Designing a Minibinder for Calmodulin

Calmodulin 1, a eukaryotic calcium sensor, poses a mixed chemical problem: its methionine-rich, nonpolar pockets lie among acidic side chains. A binder must cover the oily surface while accommodating the charge around it.

Target sequence: MSQVSPTQADQLTEEQIAEFKEAFSLFDKDGDGTITTKELGTVMRSLGQNPTEAELQDMINEVDADGNGTIDFPEFLTMMARKMKDTDSEEEIREAFRVFDKDGNGYISAAELRHVMTNLGEKLTDEEVDEMIREADIDGDGQVNYEEFVQMMTAK

Starting binder, 69 residues in three helices: SKEKIKKRLREIEKNALKIAKERGDKSAYYRIRWLFPYAMILVELYSENEEDDIRILWEVLIRLMRIFN

Backbone model:
């Protein structure tokens, strides 16, 4: 564990490490401390996917630092802590929120959500847009503020 | 490159939504509906290579497992 305060954005806290350990256990079904292509495949099929062996191998290989065909927790943690464009996860969520909040008023309206979803190629009815808002809208004000968006992106 | 990962994310979304619908689980259905636009935005804004794409895929799988468990 780093000697830097756990509240600093570029550091993994003990809580974050514990969350990644729990995530690792979702794939390590037999608890032997590794994730194999077999275990990854089992998980993906339970999610309705039909991955090829090549896809399973690609996902494992990008994590597997020692090239033994399996992933241990240190390798998994290193991959999950990876920064894209030197950006931490807090900034990633904030920038995604700004994509939805076109007007910059701190809220995602149904109209803004519909616009973003259309640009992403998702076809939604007005009812489906309203239901998405309701799923994220803790305060019941008919819009999604930043805190509600963060909860949606980080909730267990 | 970005088109490859986006296509894979759309496939994953479609199949996950099918499971949520078959279960009648509306909360899971709409949590999935929020997850994938977020993942697409991350690809657009931050992914520069296959390693970034793979990290995004692992995050999506973790989130789906939590939604369904």
């Amino acid at each position: 564990m780093s000697q830097v305060s756990p509240t600093q954005a570029d550091q993994l806290t003990e809580e974050q490490i514990a969350e990644f350990k729990e995530a690792f256990s979702l794939f390590d079904k037999d608890g032997d401390g590794t994730i194999t292509t077999k275990e990854l495949g089992t998980v993906m099929r339970s999610l309705g996917q039909n991955p090829t062996e090549a896809e399973l191998q690609d996902m494992i290989n990008e994590v597997d630092a020692d090239g033994n065909g399996t992933i241990d927790f240190p390798e998994f943690l290193t991959m999950m802590a990876r920064k894209m464009k030197d950006t931490d996860s807090e900034e990633e969520i904030r920038e995604a929120f700004r994509v939805f909040d076109k007007d910059g008023n701190g809220y995602i309206s149904a109209a803004e959500l519909r616009h973003v979803m259309t640009n992403l190629g998702e076809k939604l009815t007005d009812e489906e847009v309203d239901e998405m808002i309701r799923e994220a809208d803790i305060d019941g004000d008919g819009q999604v503020n930043y805190e509600e968006f963060v909860q949606m992106m980080t909730a267990k | 490159s970005k088109e490859k990962i986006k296509k894979r994310l759309r496939e994953i979304e479609k199949n996950a939504l099918k499971i949520a619908k078959e279960r009648g689980d509306k909360s899971a259905y709409y949590r999935i509906r929020w997850l994938f636009p977020y993942a697409m935005i991350l690809v657009e804004l931050y992914s520069e290579n296959e390693e970034d794409d793979i990290r995004i895929l692992w995050e999506v799988l973790i989130r789906l497992m939590r939604i369904f468990n």

Every structure and every effect on binding here is computed rather than measured. Each step makes substitutions in the best design so far and is compared with it.

Step 1. Problem: Consider R33Y+P37A. Does it raise, lower, or preserve predicted binding? Solution: It raises it greatly. In helix 2, Tyr33 gives up arginine's salt bridges to target Glu122 and Glu128 but adds packing against Met117. Ala37 keeps proline's contact with target Met117 and loses Leu120. A ring suited to methionine, or a more regular helix without proline, may explain the gain. Both substitutions carry forward.

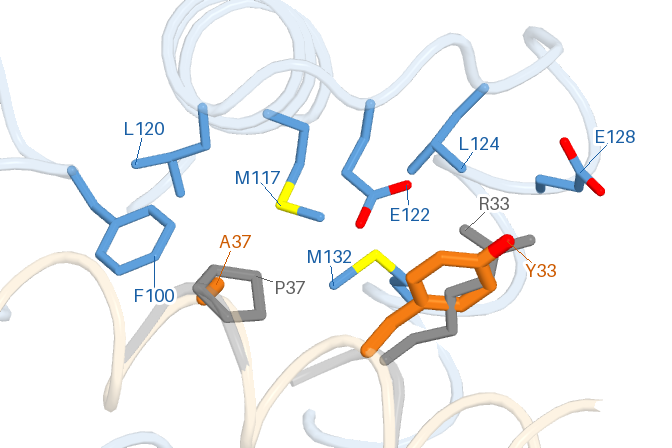
R33Y+P37A near target Met117, Glu122 and Met132, with old side chains gray, new ones orange and target residues blue. Each close-up shows one of several predicted models, with close polar atoms joined by dashes; only those that persist from model to model count as bonds in the text.

Step 2. Problem: Is the target expected to be bound less tightly after F36Y+I62R? Solution: No, more tightly. Phe36 has no steady contact, whereas Tyr36 hydrogen-bonds to the target's Leu120 backbone and packs against Glu122. In helix 3, Arg62 retains target Ala23 but loses isoleucine's contacts with Phe27, Phe76 and Met80. The new hydrogen bond may outweigh that loss. Both substitutions are kept.

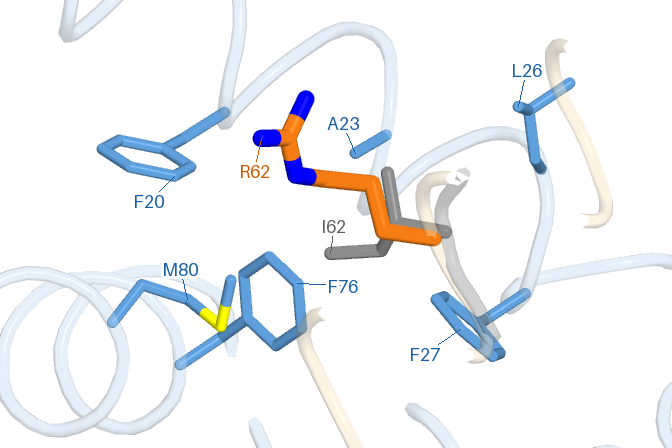
I62R near target Ala23, Phe27, Phe76 and Met80.

Step 3. Problem: What does I41Q+R66F do to predicted binding? Solution: It weakens it greatly. Gln41 loses target Ala96 and puts a polar amide against Val99 and Phe100, probably a poor match. Phe66 gains target Ala23 and Leu26 but forfeits arginine's salt bridge to Glu22. The pair is discarded.

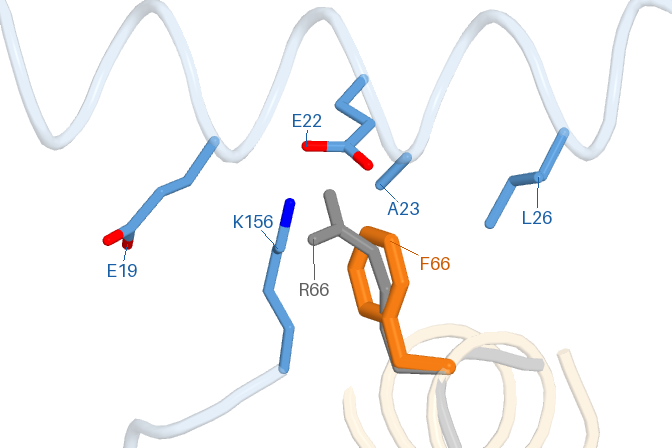
R66F near target Glu22, Ala23, Leu26 and Lys156.

Step 4. Problem: Tell me plainly whether Y36L+I54T helps or harms modelled binding. Solution: It harms it severely. Leu36 has no hydroxyl to bond with the target's Leu120 backbone and makes no steady contact. Thr54 gains a hydrogen bond to target Glu62 but leaves Met59, which isoleucine covers. Either loss could matter, and neither substitution stays.

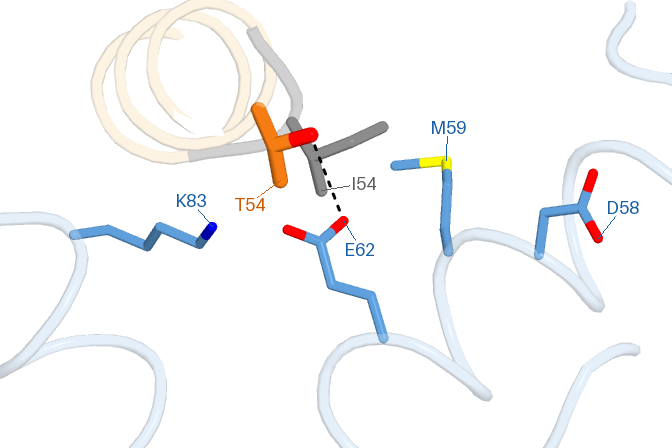
I54T near target Met59 and Glu62.

Step 5. Problem: Consider A37G+Y46V. Does predicted binding rise, fall, or hold? Solution: It falls sharply. Gly37 only grazes target Met117, and glycine tends to loosen helices. Tyr46, at the end of helix 2, spreads across target Met84, Lys85, Thr87, Glu92 and Glu95, while valine scarcely reaches Glu92. Both probably remove useful surface, and both are dropped.

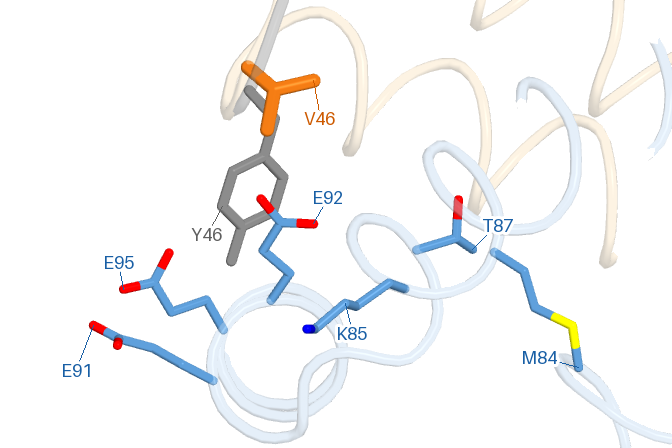
Y46V near target Met84, Lys85, Thr87, Glu92 and Glu95.

Step 6. Problem: Will the target be bound less tightly in the model after R10E+L42I? Solution: Yes, much less tightly. Arg10 in helix 1 only brushes target Leu120, and Glu10 makes no steady contact. Ile42 keeps target Glu92 but loses Met84. These small changes hardly explain the drop, though added negative charge may suit an acidic target poorly. The pair is set aside.

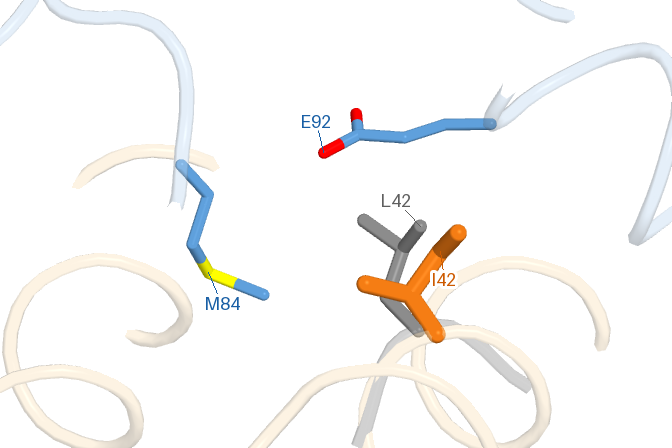
L42I near target Met84 and Glu92.

Step 7. Problem: What does I19H+R66Y do to computed binding? Solution: It strengthens it. Ile19 touches target Gly48; His19 also packs against Leu47 and hydrogen-bonds to the Ser46 backbone. Tyr66 trades the salt bridge with target Glu22 for packing against Leu26. Phenylalanine reaches Leu26 too in step 3, with a different companion substitution, so the ring alone cannot be credited. Both substitutions carry forward.

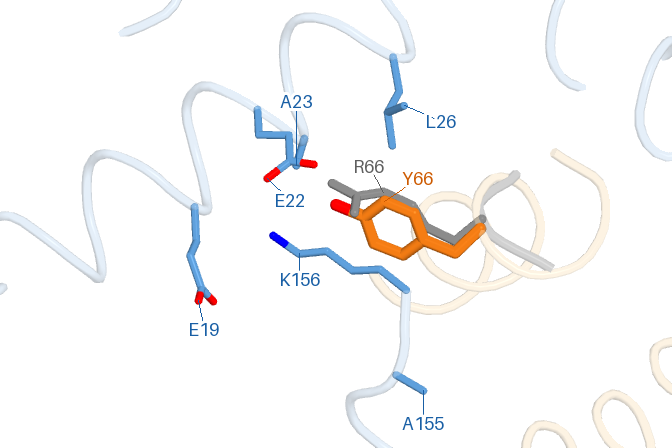
R66Y near target Glu22, Leu26 and Lys156.

Step 8. Problem: Does N15R+E48G help or harm predicted binding? Solution: It harms it. Asn15 rests against target Gln49, while the longer arginine merely skims Glu19 and Glu22. In the loop after helix 2, Gly48 loses glutamate's packing against target Lys85. Positive charge without a close partner seems to offer little. Neither is kept.

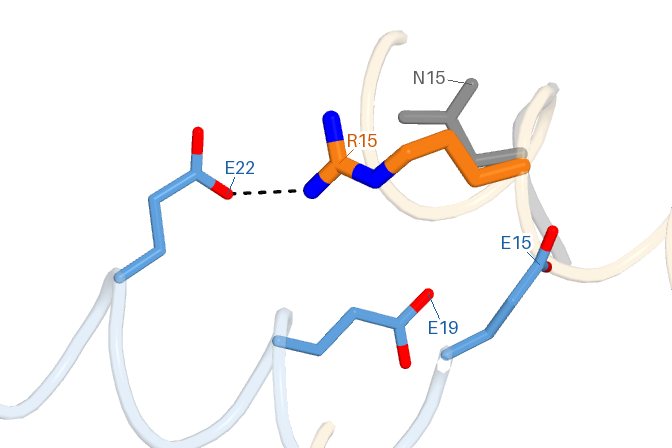
N15R near target Glu15, Glu19 and Glu22, with the old binder laid onto the new pose.

Step 9. Problem: Consider Y30H+W58R. Does it raise, lower, or preserve modelled binding? Solution: It lowers it greatly, and the pose shifts. Trp58 fills a target pocket including Phe27, Ile35, Leu40, Met59 and Phe76; arginine finds no steady contact, probably because burying charge there is costly. His30 hydrogen-bonds to target Glu131 but loses tyrosine's packing against Glu128 and Met132. Both are discarded.

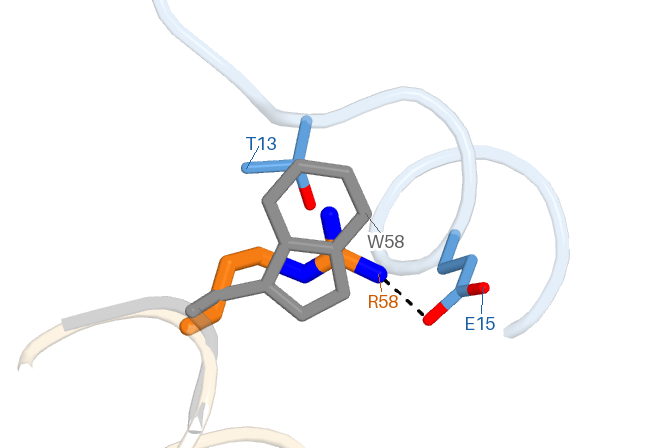
W58R near target Thr13 and Glu15, with the old binder laid onto the new pose.

Step 10. Problem: Is the target expected to be bound less tightly after Y30G+L42M? Solution: Yes, far less tightly, though the complex cannot be placed reliably, so the new contacts are unknown. Glycine removes the ring lying across target Glu128, Glu131, Met132 and Glu135, a plausible cause. Methionine replaces the leucine beside target Met84 and Glu92. Neither stays.

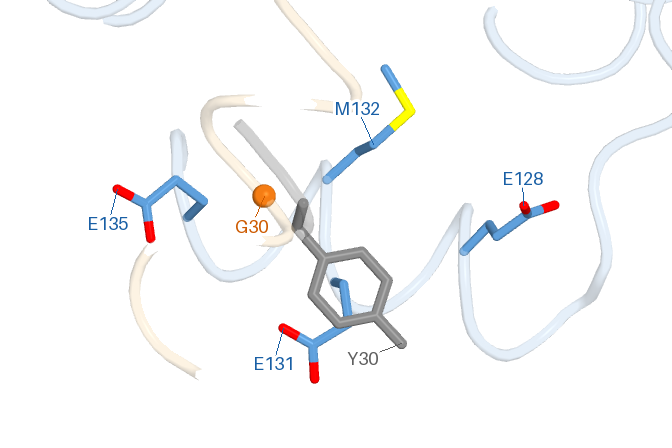
Y30G near target Glu128, Glu131, Met132 and Glu135.

Step 11. Problem: What does E48T+R63L do to predicted binding? Solution: It weakens it, and the binder changes position. Thr48, like glycine earlier, loses target Lys85. Leu63 touches target Met153 but cannot make arginine's hydrogen bond to that residue's backbone, and it loses Thr154. Long polar side chains may suit both spots better. The pair is dropped.

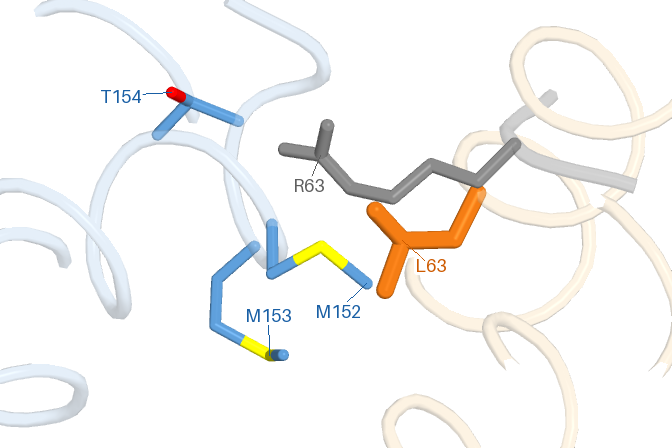
R63L near target Met152, Met153 and Thr154.

Step 12. Problem: Tell me plainly whether A37Y+M65Y helps or harms computed binding. Solution: It harms it severely, and the pose moves. Tyr37 reaches beyond target Met117 to Glu122, Leu124 and Met132, while binder Tyr33 loses Met117 and Glu122, suggesting that the rings compete for space. Tyr65 loses methionine's contacts with target Leu26, Val43 and Leu47. Both are left behind.

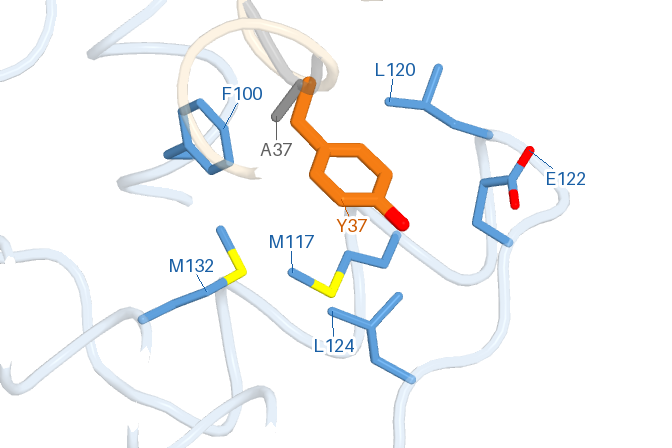
A37Y near target Met117, Glu122, Leu124 and Met132, with the old binder laid onto the new pose.

Step 13. Problem: Consider R62H+M65S. Does it raise, lower, or preserve predicted binding? Solution: It roughly preserves it. His62 keeps target Ala23 but loses Met80, which arginine touches in this design. Ser65 only brushes methionine's former partners. Elsewhere, binder Arg8 gains a salt bridge to target Asp58, and binder Tyr66 a hydrogen bond to target Glu22, perhaps compensating. The best design so far is unchanged.

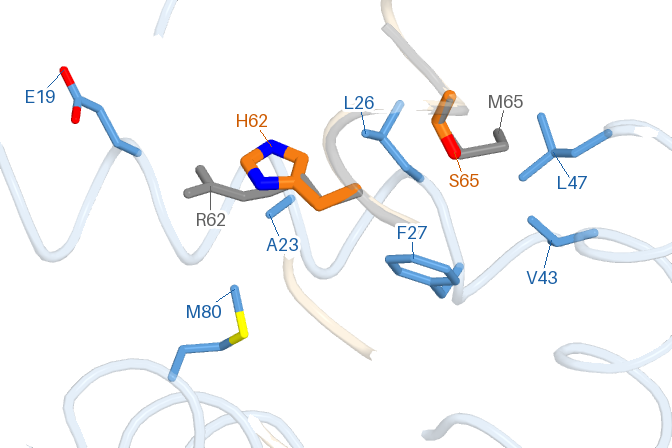
R62H+M65S near target Ala23, Leu26, Val43, Leu47 and Met80.

Step 14. Problem: Will the target be bound less tightly in the model after Y38W+F68W? Solution: Yes, less tightly. Trp38 keeps target Met153 but loses tyrosine's contacts with Ile93 and Ala96, perhaps because the wider ring fits poorly. Near the binder's end, Trp68 touches only target Leu47, as phenylalanine does. Neither is kept.

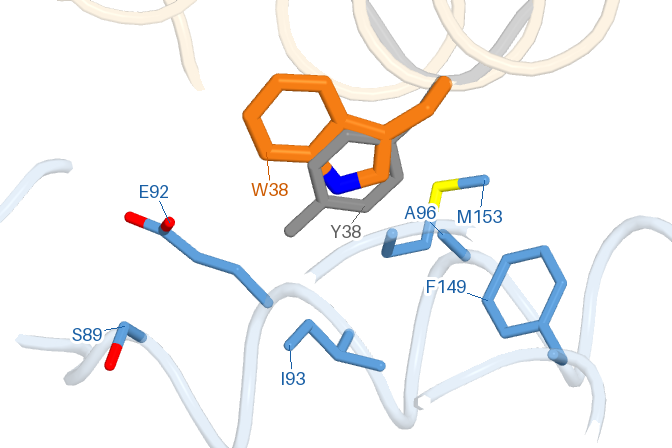
Y38W near target Ile93, Ala96 and Met153.

Step 15. Problem: What does E59Y+Y66D do to predicted binding? Solution: It weakens it. Tyr59 exchanges glutamate's packing against target Met80 for a hydrogen bond to the Met153 backbone. Asp66 keeps target Lys156 but loses Leu26, and its charge may be unwelcome near Glu22. The pair is discarded.

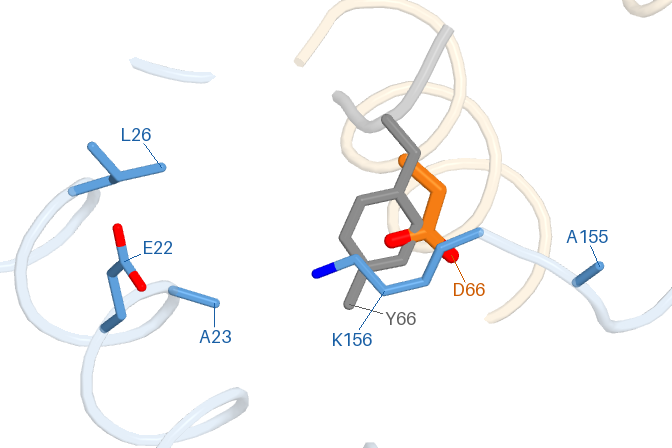
Y66D near target Glu22, Leu26 and Lys156.

Step 16. Problem: Does R62Q+Y66R help or harm modelled binding? Solution: It harms it, and the pose shifts. Gln62 loses target Ala23 and Met80. The restored Arg66 leaves target Leu26 and only grazes Lys156, without regaining its salt bridge. Losing neighboring contacts together may loosen helix 3. Neither stays.

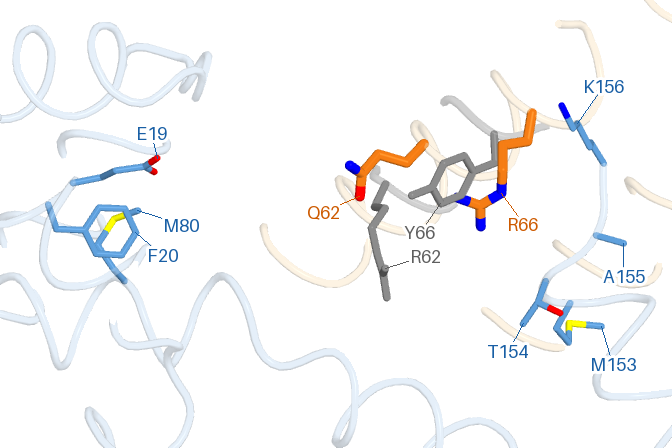
R62Q+Y66R near target Glu19, Met80 and Lys156.

The overall best design comes from step 7 and carries I19H+R33Y+F36Y+P37A+I62R+R66Y. It is predicted to bind far better than the start, with a confidently modelled interface.

Final sequence: SKEKIKKRLREIEKNALKHAKERGDKSAYYRIYWLYAYAMILVELYSENEEDDIRILWEVLRRLMYIFN

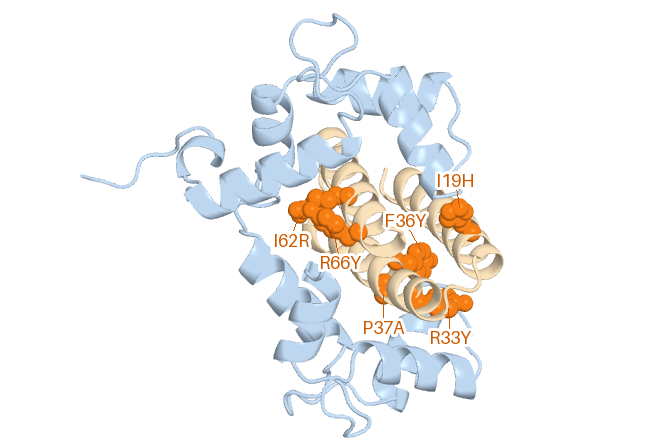
The whole final complex, with the target pale blue, the binder pale orange and side chains that differ from the start as orange spheres.

The predictions favor a large nonpolar anchor in each target lobe: binder Trp58 beside target Phe27 and Phe76, and binder Trp34, never varied here, beside target Phe100 and Met132. Around these, they favor tyrosines at binder positions 30, 33, 38, 46 and 66, aliphatic side chains at 41, 42 and 54, and a small alanine at 37. Binder His19, Tyr36 and Arg63 supply hydrogen bonds to the target's backbone, while positions 62 and 65 tolerate some change.

The predictions argue against charged or polar groups in the oily pockets, trimming broad aromatic contacts, and crowding neighboring rings. Because the substitutions come in pairs, each single-position preference remains an inference.